# Designing an antibody against a DUF3310 domain-containing protein

The site on this DUF3310 domain-containing protein mixes two kinds of chemistry. Its helices display lysines and arginines right beside aromatic and aliphatic side chains, so a binder has to cover oily surface without burying charges that have no partner. Here, mutations in an antibody Fv were tried one candidate at a time, each built on the current lead. All structures and binding effects were computed, and none has been checked by experiment.

Target sequence: MTDNVNHPDHYTQAGIECIDAISAATINKHGIQSVCVANVIKYLWRYEKKNGLEDVKKARWYLERLVLELEAKNAFS

Starting Fv: VH: QVQLVQSGAEVKKPGASVKVSCKAFGYTFTDDYMHWVRQAPGQGLEWVGWIDPDLGLANYAQKFQGRVTMTRDTSISTAYMELSRLRSDDTAVYYCARPYYPHLGMDIWGQGTMVTVSS VL: DIQMTQSPSSVSASVGDRVTIACRASESIYNDLNWYQQRPGKAPQLLIYAADKLESGVPSRFSGSGSGTDFTLTINSLQPEDFATYYCQQEYDLPFTFGGGTKLEIK

A model of the two together, with the target as the first chain:
């Protein structure tokens, strides 16, 4: 039996909120790369308690998008 | 069955604020971003910003930074856009729209909310 | 901001004609380009995403092509309901900017 006493949302685990992890991971990122990192973290954080495989696929989409952005940057540098 | 229903038309004076609402039906509101796009009479489309309704995080076009605030209330599946210090060139139809995987393009649009700013 | 330039700004054509609309980005956006149709008095509708992929329910007479900075929307065999304004929009980076639009008038 799980203890569901007032966890604030599916974004709190081990005393850390998802938004704090996102903040830390994106602190010096801007634009679409920041959006991609944020969404990868979000969807991997929540999938078991929300949309399962669909969330993992969304995380994959954002990760692949980030790869393309970085490959594009290297191609011009 | 999926639809976005926006609040009614507003008439405002310069210097005032307006808050437009966008209520989501037929899908899980927190699954996708919500875009806000405006269109001045006889003009093209202009992206204002978007919000992640799950986390409440928003990004705004630089032109609106400092004047626009996007929020949401997940308990009623509603997104909000508030624009302050209105001026006559803010007169436009304001749309909410959502993207759908596997793209960020706006596949479902609200009906639009006309905001008229006149003295 | 990535600037999106559409041409022509307007075009007149007859039912049955083939029309092409151009969109140019100020820097490479790869294939991160969407096309929208807006009929008078209506909200826009998504036609094409990822430069060349048709959104569900869009007639096959619409097609998109291009990558990098130069993109084209093609409408084969124009129908009366295709009278509208067409917008391109990049989703490569924030802010997600639109082109200025192309108004298609059917004779």
């Amino acid at each position: 039996m799980t203890d569901n006493v007032n966890h604030p949302d599916h974004y709190t685990q081990a005393g850390i909120e998802c938004i704090d992890a996102i903040s830390a991971a994106t602190i010096n990122k801007h634009g679409i790369q920041s959006v991609c990192v944020a969404n990868v973290i979000k969807y991997l954080w929540r999938y078991e308690k929300k949309n399962g495989l669909e969330d993992v696929k969304k995380a994959r989409w954002y990760l692949e998008r980030l790869v393309l952005e970085l490959e594009a940057k290297n191609a011009f540098s | 069955q999926v639809q976005l229903v926006q609040s009614g038309a507003e008439v405002k004076k310069p210097g005032a604020s307006v808050k437009v609402s966008c209520k989501a039906f037929g899908y899980t509101f927190t699954d996708d971003y919500m875009h806000w796009v405006r269109q001045a009479p006889g003009q093209g489309l202009e992206w204002v910003g978007w919000i992640d309704p799950d986390l409440g995080l928003a990004n705004y076009a630089q032109k609106f930074q400092g004047r626009v605030t996007m929020t949401r209330d997940t308990s009623i599946s509603t997104a909000y856009m508030e624009l302050s210090r209105l001026r006559s060139d803010d007169t436009a139809v304001y749309y909410c729209a959502r993207p759908y995987y596997p793209h960020l393009g706006m596949d479902i649009w609200g009906q639009g909310t006309m905001v008229t700013v006149s003295s | 901001d990535i600037q999106m330039t559409q041409s022509p700004s307007s075009v007149s054509a007859s039912v049955g004609d083939r029309v092409t609309i151009a969109c140019r980005a100020s820097e490479s956006i790869y294939n991160d380009l969407n096309w929208y149709q807006q009929r008078p008095g209506k909200a826009p509708q998504l036609l094409i995403y990822a430069a060349d992929k048709l959104e569900s329910g869009v007639p096959s007479r619409f097609s998109g092509s291009g990558s990098g900075t130069d993109f084209t929307l093609t409408i084969n065999s124009l129908q009366p309901e295709d009278f509208a304004t067409y917008y391109c929009q990049q989703e490569y980076d924030l802010p997600f900017t639109f082109g200025g639009g192309t108004k298609l008038e059917i004779k």

Numbering is sequential along each chain. Antibody residues are marked heavy-chain or light-chain, and unmarked residues belong to the target.

Candidate 1 carried light-chain D93Y, at a CDR-L3 aspartate that only grazed Gly31. Computed binding fell sharply, and no reliable pose emerged. A bulky ring may fit poorly here, though the original contact hardly explains so large a drop.

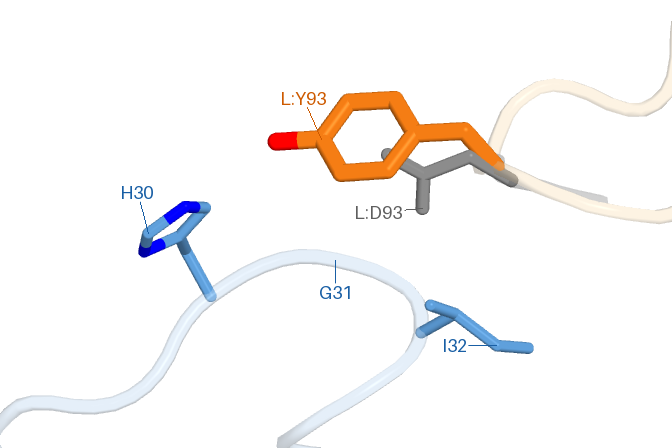
Light-chain D93Y, with the old side chain gray, the new one orange, and target His30, Gly31 and Ile32 blue. Only one of the repeated predictions is pictured each time, with dashes for its possible hydrogen bonds; the discussion ignores those that don't recur across predictions.

Candidate 2 combined heavy-chain D31F and Y33F with light-chain Y30I and F96Y. Heavy-chain Asp31 had paired with Arg46, and heavy-chain Tyr33 had hydrogen-bonded to Asn39. Light-chain Tyr30 had rested on Ala72 and Phe76, while light-chain Phe96 had no regular partner. The candidate came out far behind in the prediction, with no dependable pose. Removing two polar interactions is a plausible cause.

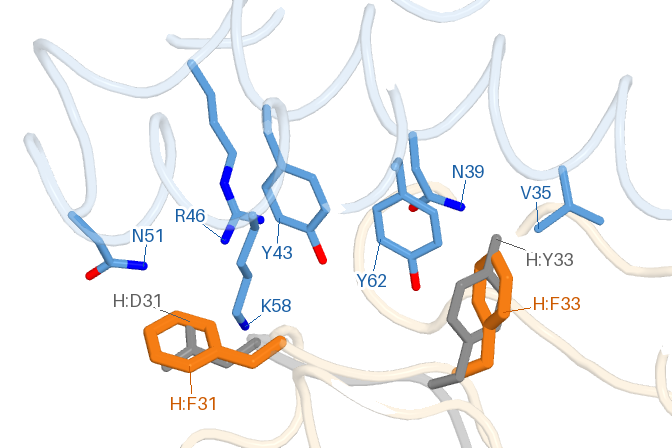
Heavy-chain D31F and Y33F with target Val35, Asn39 and Arg46.

Candidate 3 replaced two CDR-H3 prolines through heavy-chain P99S and P102F. Only the second had touched the target, at Trp61. Computed binding was about unchanged, and the lead stayed. The phenylalanine met Lys58 and Trp61, but the pose shifted and heavy-chain Asp31 lost its salt bridge to Arg46, perhaps cancelling any gain.

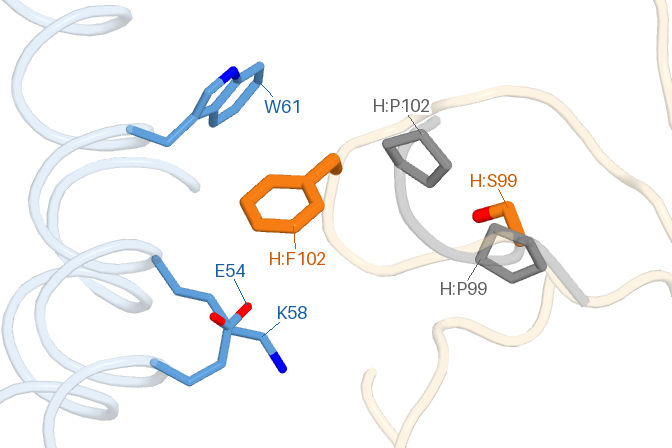
Heavy-chain P102F and P99S near target Lys58 and Trp61, with the old binder overlaid on the new pose.

Candidate 4 paired heavy-chain Y101W with light-chain Y92H. The first tyrosine had lain against Lys58 and Trp61, and the second had brushed Ile32 and Glu69. The pair was expected to enhance affinity and became the current lead. The tryptophan lay along Lys57 and Lys58, the histidine made a backbone hydrogen bond with Arg65, and light-chain Leu94 settled onto Ile32 and Val35. Either mutation could be responsible.

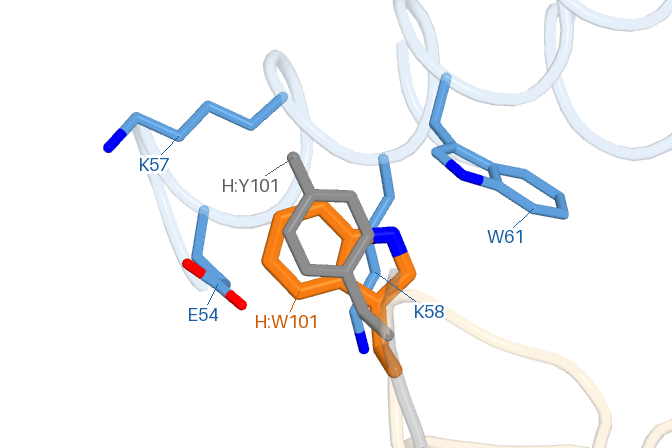
Heavy-chain Y101W with target Lys57, Lys58 and Trp61.

Candidate 5 introduced heavy-chain Y33Q and W101K, replacing the tyrosine bonded to Asn39 and the tryptophan on Lys57 and Lys58. By the model, it was much less likely to bind. The glutamine bonded to Tyr62 instead, and the lysine found no lasting partner, possibly repelled by the target's own lysines.

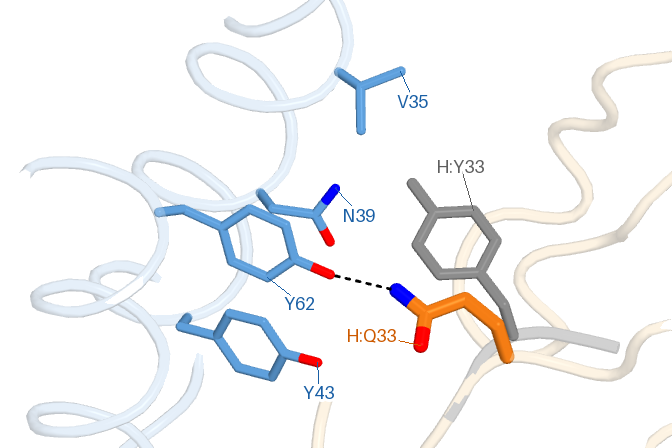
Heavy-chain Y33Q with target Asn39 and Tyr62.

Candidate 6 made heavy-chain L104R and light-chain L94S. The first leucine had touched Trp61, and the second Gly31, Ile32 and Val35. Computed binding went down. Neither polar replacement held a contact, suggesting that these patches prefer nonpolar cover.

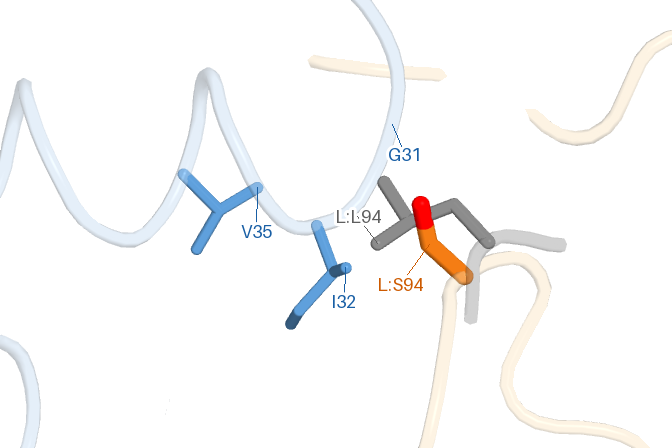
Light-chain L94S with target Gly31, Ile32 and Val35.

Candidate 7 changed only the tryptophan against Lys57 and Lys58, through heavy-chain W101Q. This was expected to reduce affinity. Glutamine made no persistent contact, probably because it lacks a broad face to lay against the lysines' hydrocarbon stems.

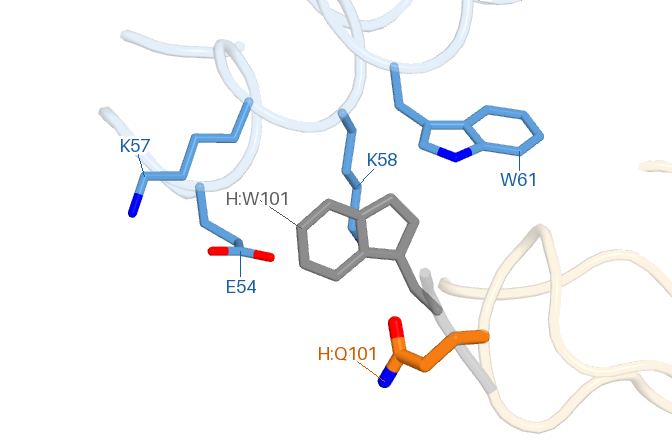
Heavy-chain W101Q with target Lys57, Lys58 and Trp61.

Candidate 8 joined heavy-chain D32Q and L57Y to light-chain E91A and H92L. The heavy-chain aspartate had skimmed Lys58 and the leucine had touched Ile19, while both light-chain residues had backbone hydrogen bonds with Arg65. It came out behind in the prediction. The tyrosine added contacts with Ile22, Ser34 and Ala38, but light-chain Ala91 lost the Arg65 bond and packing on Lys57 and Ile32 loosened. Those losses may have outweighed the gains.

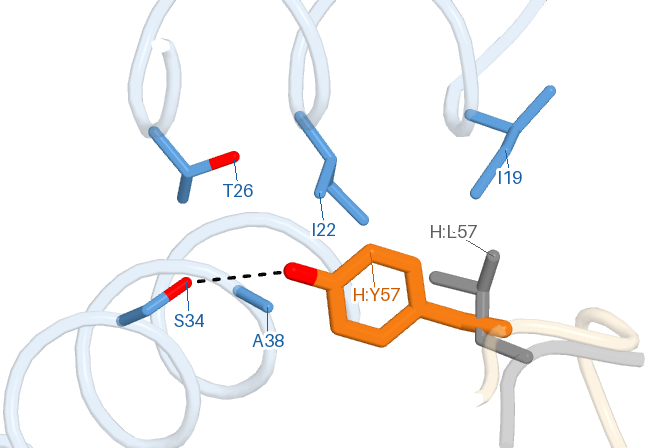
Heavy-chain L57Y with target Ile19, Ile22, Ser34 and Ala38.

Candidate 9 carried heavy-chain D31Y and D52Y, at aspartates then paired with Lys50 and Lys42, respectively. Computed binding dropped steeply, leaving no trustworthy pose. Trading two salt bridges for bulky neutral rings probably suited this basic patch poorly.

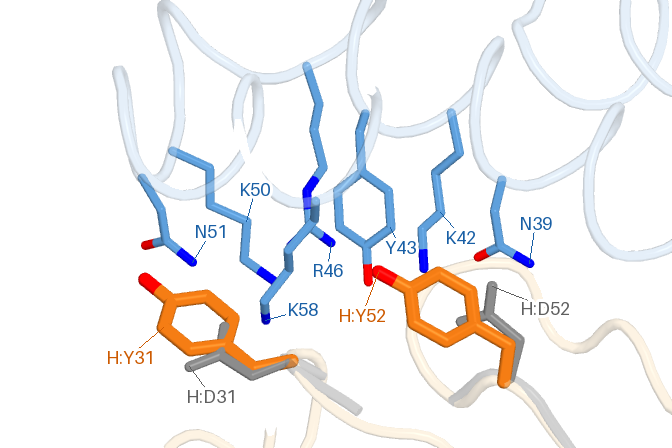
Heavy-chain D31Y and D52Y overlaid on the earlier pose, near target Lys42, Arg46 and Lys50.

Candidate 10 combined heavy-chain D32Y, L55K and P102L with light-chain D32F. In that order, the old residues had grazed Lys58, leaned on Lys42, made a backbone hydrogen bond with Trp61 and paired with Arg65. The model judged it far less likely to bind and could not place it reliably. A lysine beside Lys42 and the loss of a salt bridge are both suspects.

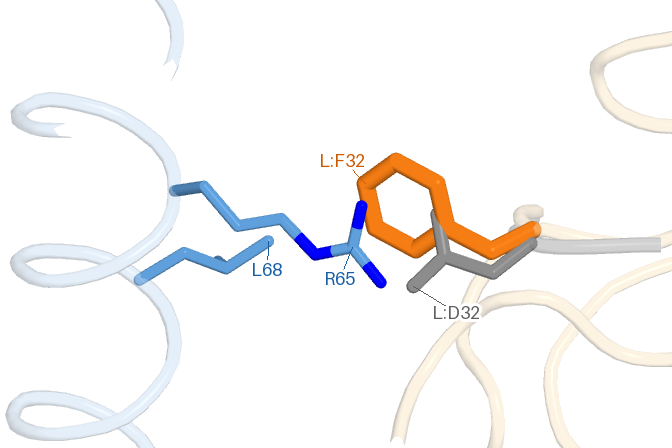
Light-chain D32F overlaid on the earlier pose, near target Arg65 and Leu68.

Candidate 11 made light-chain Y30R, at a CDR-L1 tyrosine then resting on Leu68. Computed binding went up, making this the current lead. The arginine formed a salt bridge with Glu69, which apparently outweighed having the positive Arg65 nearby.

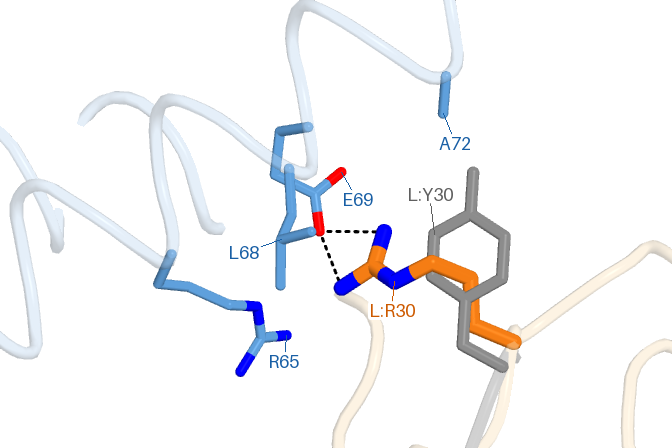
Light-chain Y30R with target Arg65, Leu68 and Glu69.

Candidate 12 carried heavy-chain D32Y, Y100E and W101Y with light-chain R30Y. The first two positions had made little or no contact, the tryptophan had covered Lys57, Lys58 and Trp61, and the arginine had paired with Glu69. The set was expected to reduce affinity. Contacts with Lys57 and Glu69 disappeared, a likely cost, and neither of the first two replacements engaged the target.

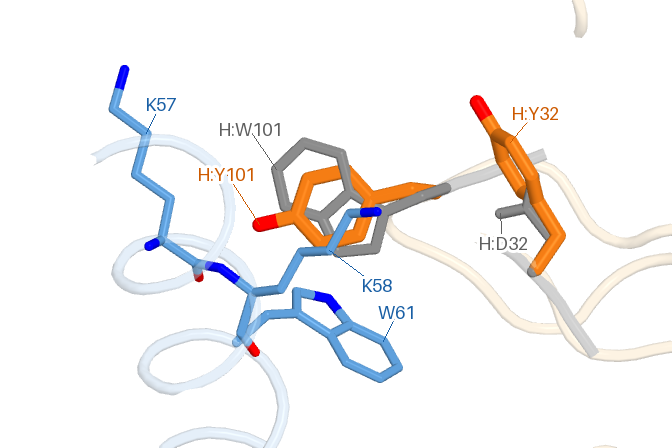
Heavy-chain W101Y and D32Y with target Lys57, Lys58 and Trp61.

Candidate 13 put heavy-chain Y33A together with light-chain H92A, D93T and L94A. The first three originals had hydrogen-bonded to Asn39, Arg65 and the Ile32 backbone, and the leucine had covered Gly31 and Val35. It fell far behind in the prediction and had no credible pose. Trimming so many contacting side chains probably removed too much interface.

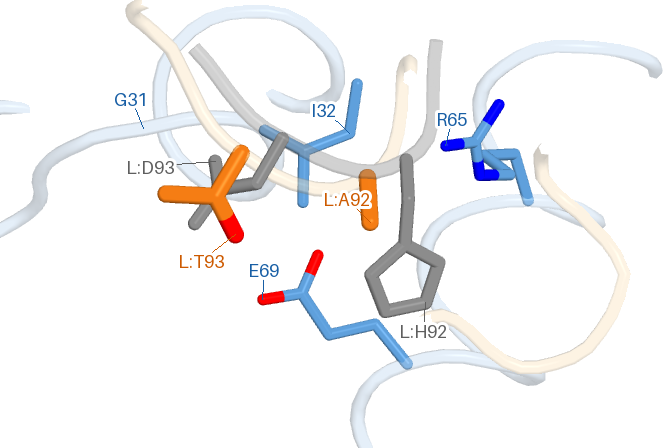
Light-chain H92A and D93T with target Ile32, Arg65 and Glu69.

Candidate 14 restored two starting tyrosines through heavy-chain W101Y and light-chain H92Y. The tryptophan had spanned Lys57, Lys58 and Trp61, and the histidine had bonded to Arg65. Computed binding declined. The tyrosines kept all those partners, so the contacts do not explain the result, although it agrees with candidate 4.

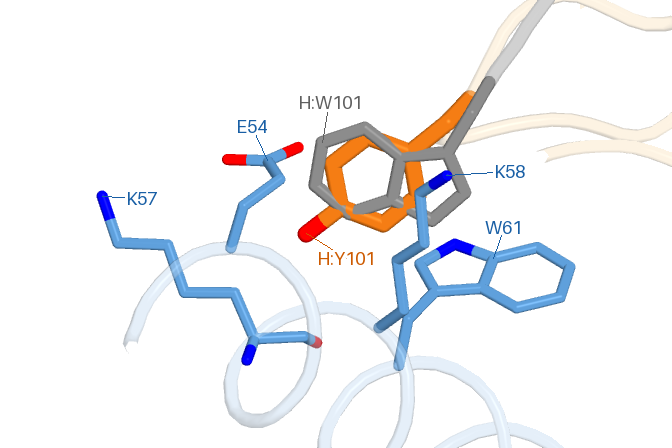
Heavy-chain W101Y with target Lys57, Lys58 and Trp61.

Candidate 15 combined heavy-chain P99A and W101Y with light-chain R30Y and H92Y. The proline had no stable contact, while the others had engaged the Lys57, Lys58 and Trp61 patch, Glu69 and Arg65, respectively. By the model, it was less likely to bind. Light-chain Tyr92 hydrogen-bonded to Glu69, perhaps too little to replace the lost salt bridge and Lys57 packing.

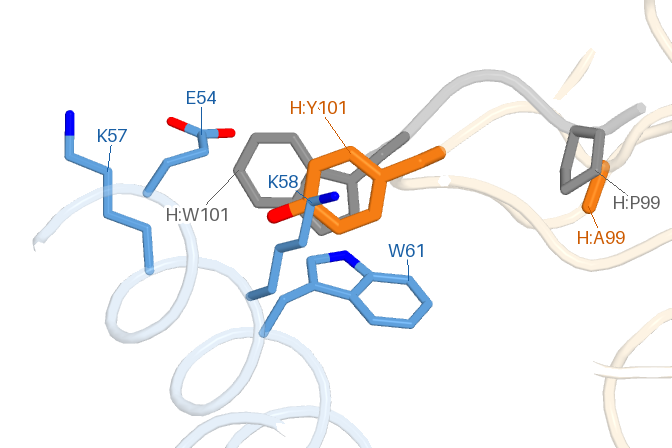
Heavy-chain W101Y and P99A with target Lys57, Lys58 and Trp61.

Candidate 16 made heavy-chain T30A, D54Q, L55W and N59R. The originals had, in order, bonded to Lys50, paired with Arg46, leaned on Lys42 and brushed Val35. Predicted affinity went down. The tryptophan reached Cys18, Ile19 and Ile22 and the arginine bonded to Ser34, but the broken links to Lys50 and Arg46 may have mattered more.

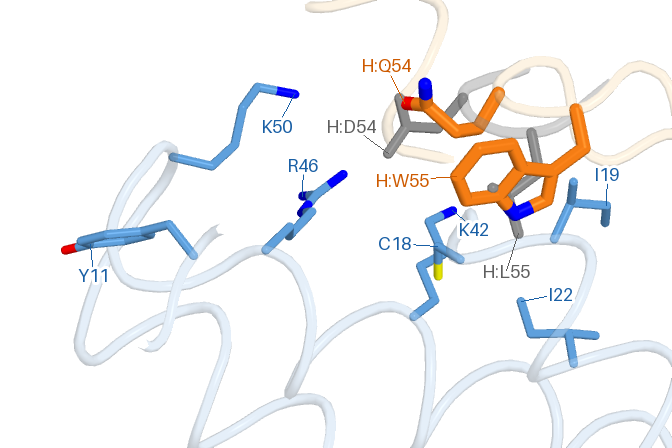
Heavy-chain L55W and D54Q with target Cys18, Ile19, Ile22, Lys42 and Arg46.

Candidate 17 joined heavy-chain P99T, Y100E and H103F, at three CDR-H3 positions without lasting contacts, to light-chain R30I, at the partner of Glu69. It came out ahead in the prediction and became the current lead. The phenylalanine nestled against Trp61 and Tyr62, the isoleucine met Leu68, and the threonine and glutamate remained unengaged. Aromatic packing is a plausible reason, but heavy-chain Asp54 also gained a salt bridge to Lys42, and no mutation was tested alone.

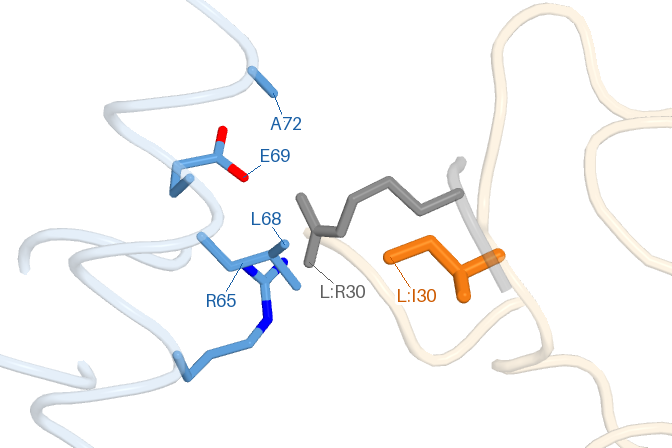
Light-chain R30I with target Arg65, Leu68 and Glu69.

Candidate 17 was the best overall, far ahead of the start in the prediction and with a confidently modelled interface. It carried heavy-chain P99T, Y100E, Y101W and H103F, plus light-chain Y30I and Y92H.

Final Fv: VH: QVQLVQSGAEVKKPGASVKVSCKAFGYTFTDDYMHWVRQAPGQGLEWVGWIDPDLGLANYAQKFQGRVTMTRDTSISTAYMELSRLRSDDTAVYYCARTEWPFLGMDIWGQGTMVTVSS VL: DIQMTQSPSSVSASVGDRVTIACRASESIINDLNWYQQRPGKAPQLLIYAADKLESGVPSRFSGSGSGTDFTLTINSLQPEDFATYYCQQEHDLPFTFGGGTKLEIK

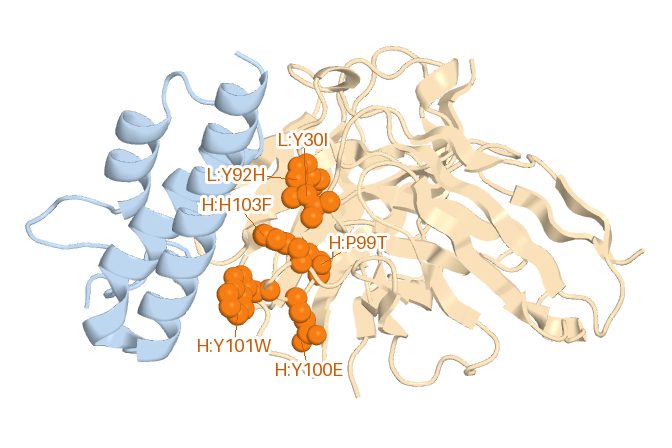
The final complex, with the target pale blue, the binder pale orange and side chains that differ from the start as orange spheres.

For this target, the predictions favor acids facing the basic patch: heavy-chain Asp52 and Asp54 against Lys42 and Arg46, with heavy-chain Tyr33 bonding to Asn39. Around Lys58, Trp61 and Tyr62 they favor large aromatics, supplied by heavy-chain Trp101 and Phe103. The Ile32 and Val35 patch takes nonpolar cover from light-chain Leu94 and heavy-chain Trp50, while light-chain His92 and Asp93 hydrogen-bond to Arg65 and the Ile32 backbone. Light-chain position 30 is more flexible, accepting arginine for Glu69 or, alongside other mutations, isoleucine for Leu68.

The predictions argue against swapping interface aspartates for bulky rings, making the hydrophobic contacts polar, or gaining new packing at the expense of established salt bridges and hydrogen bonds.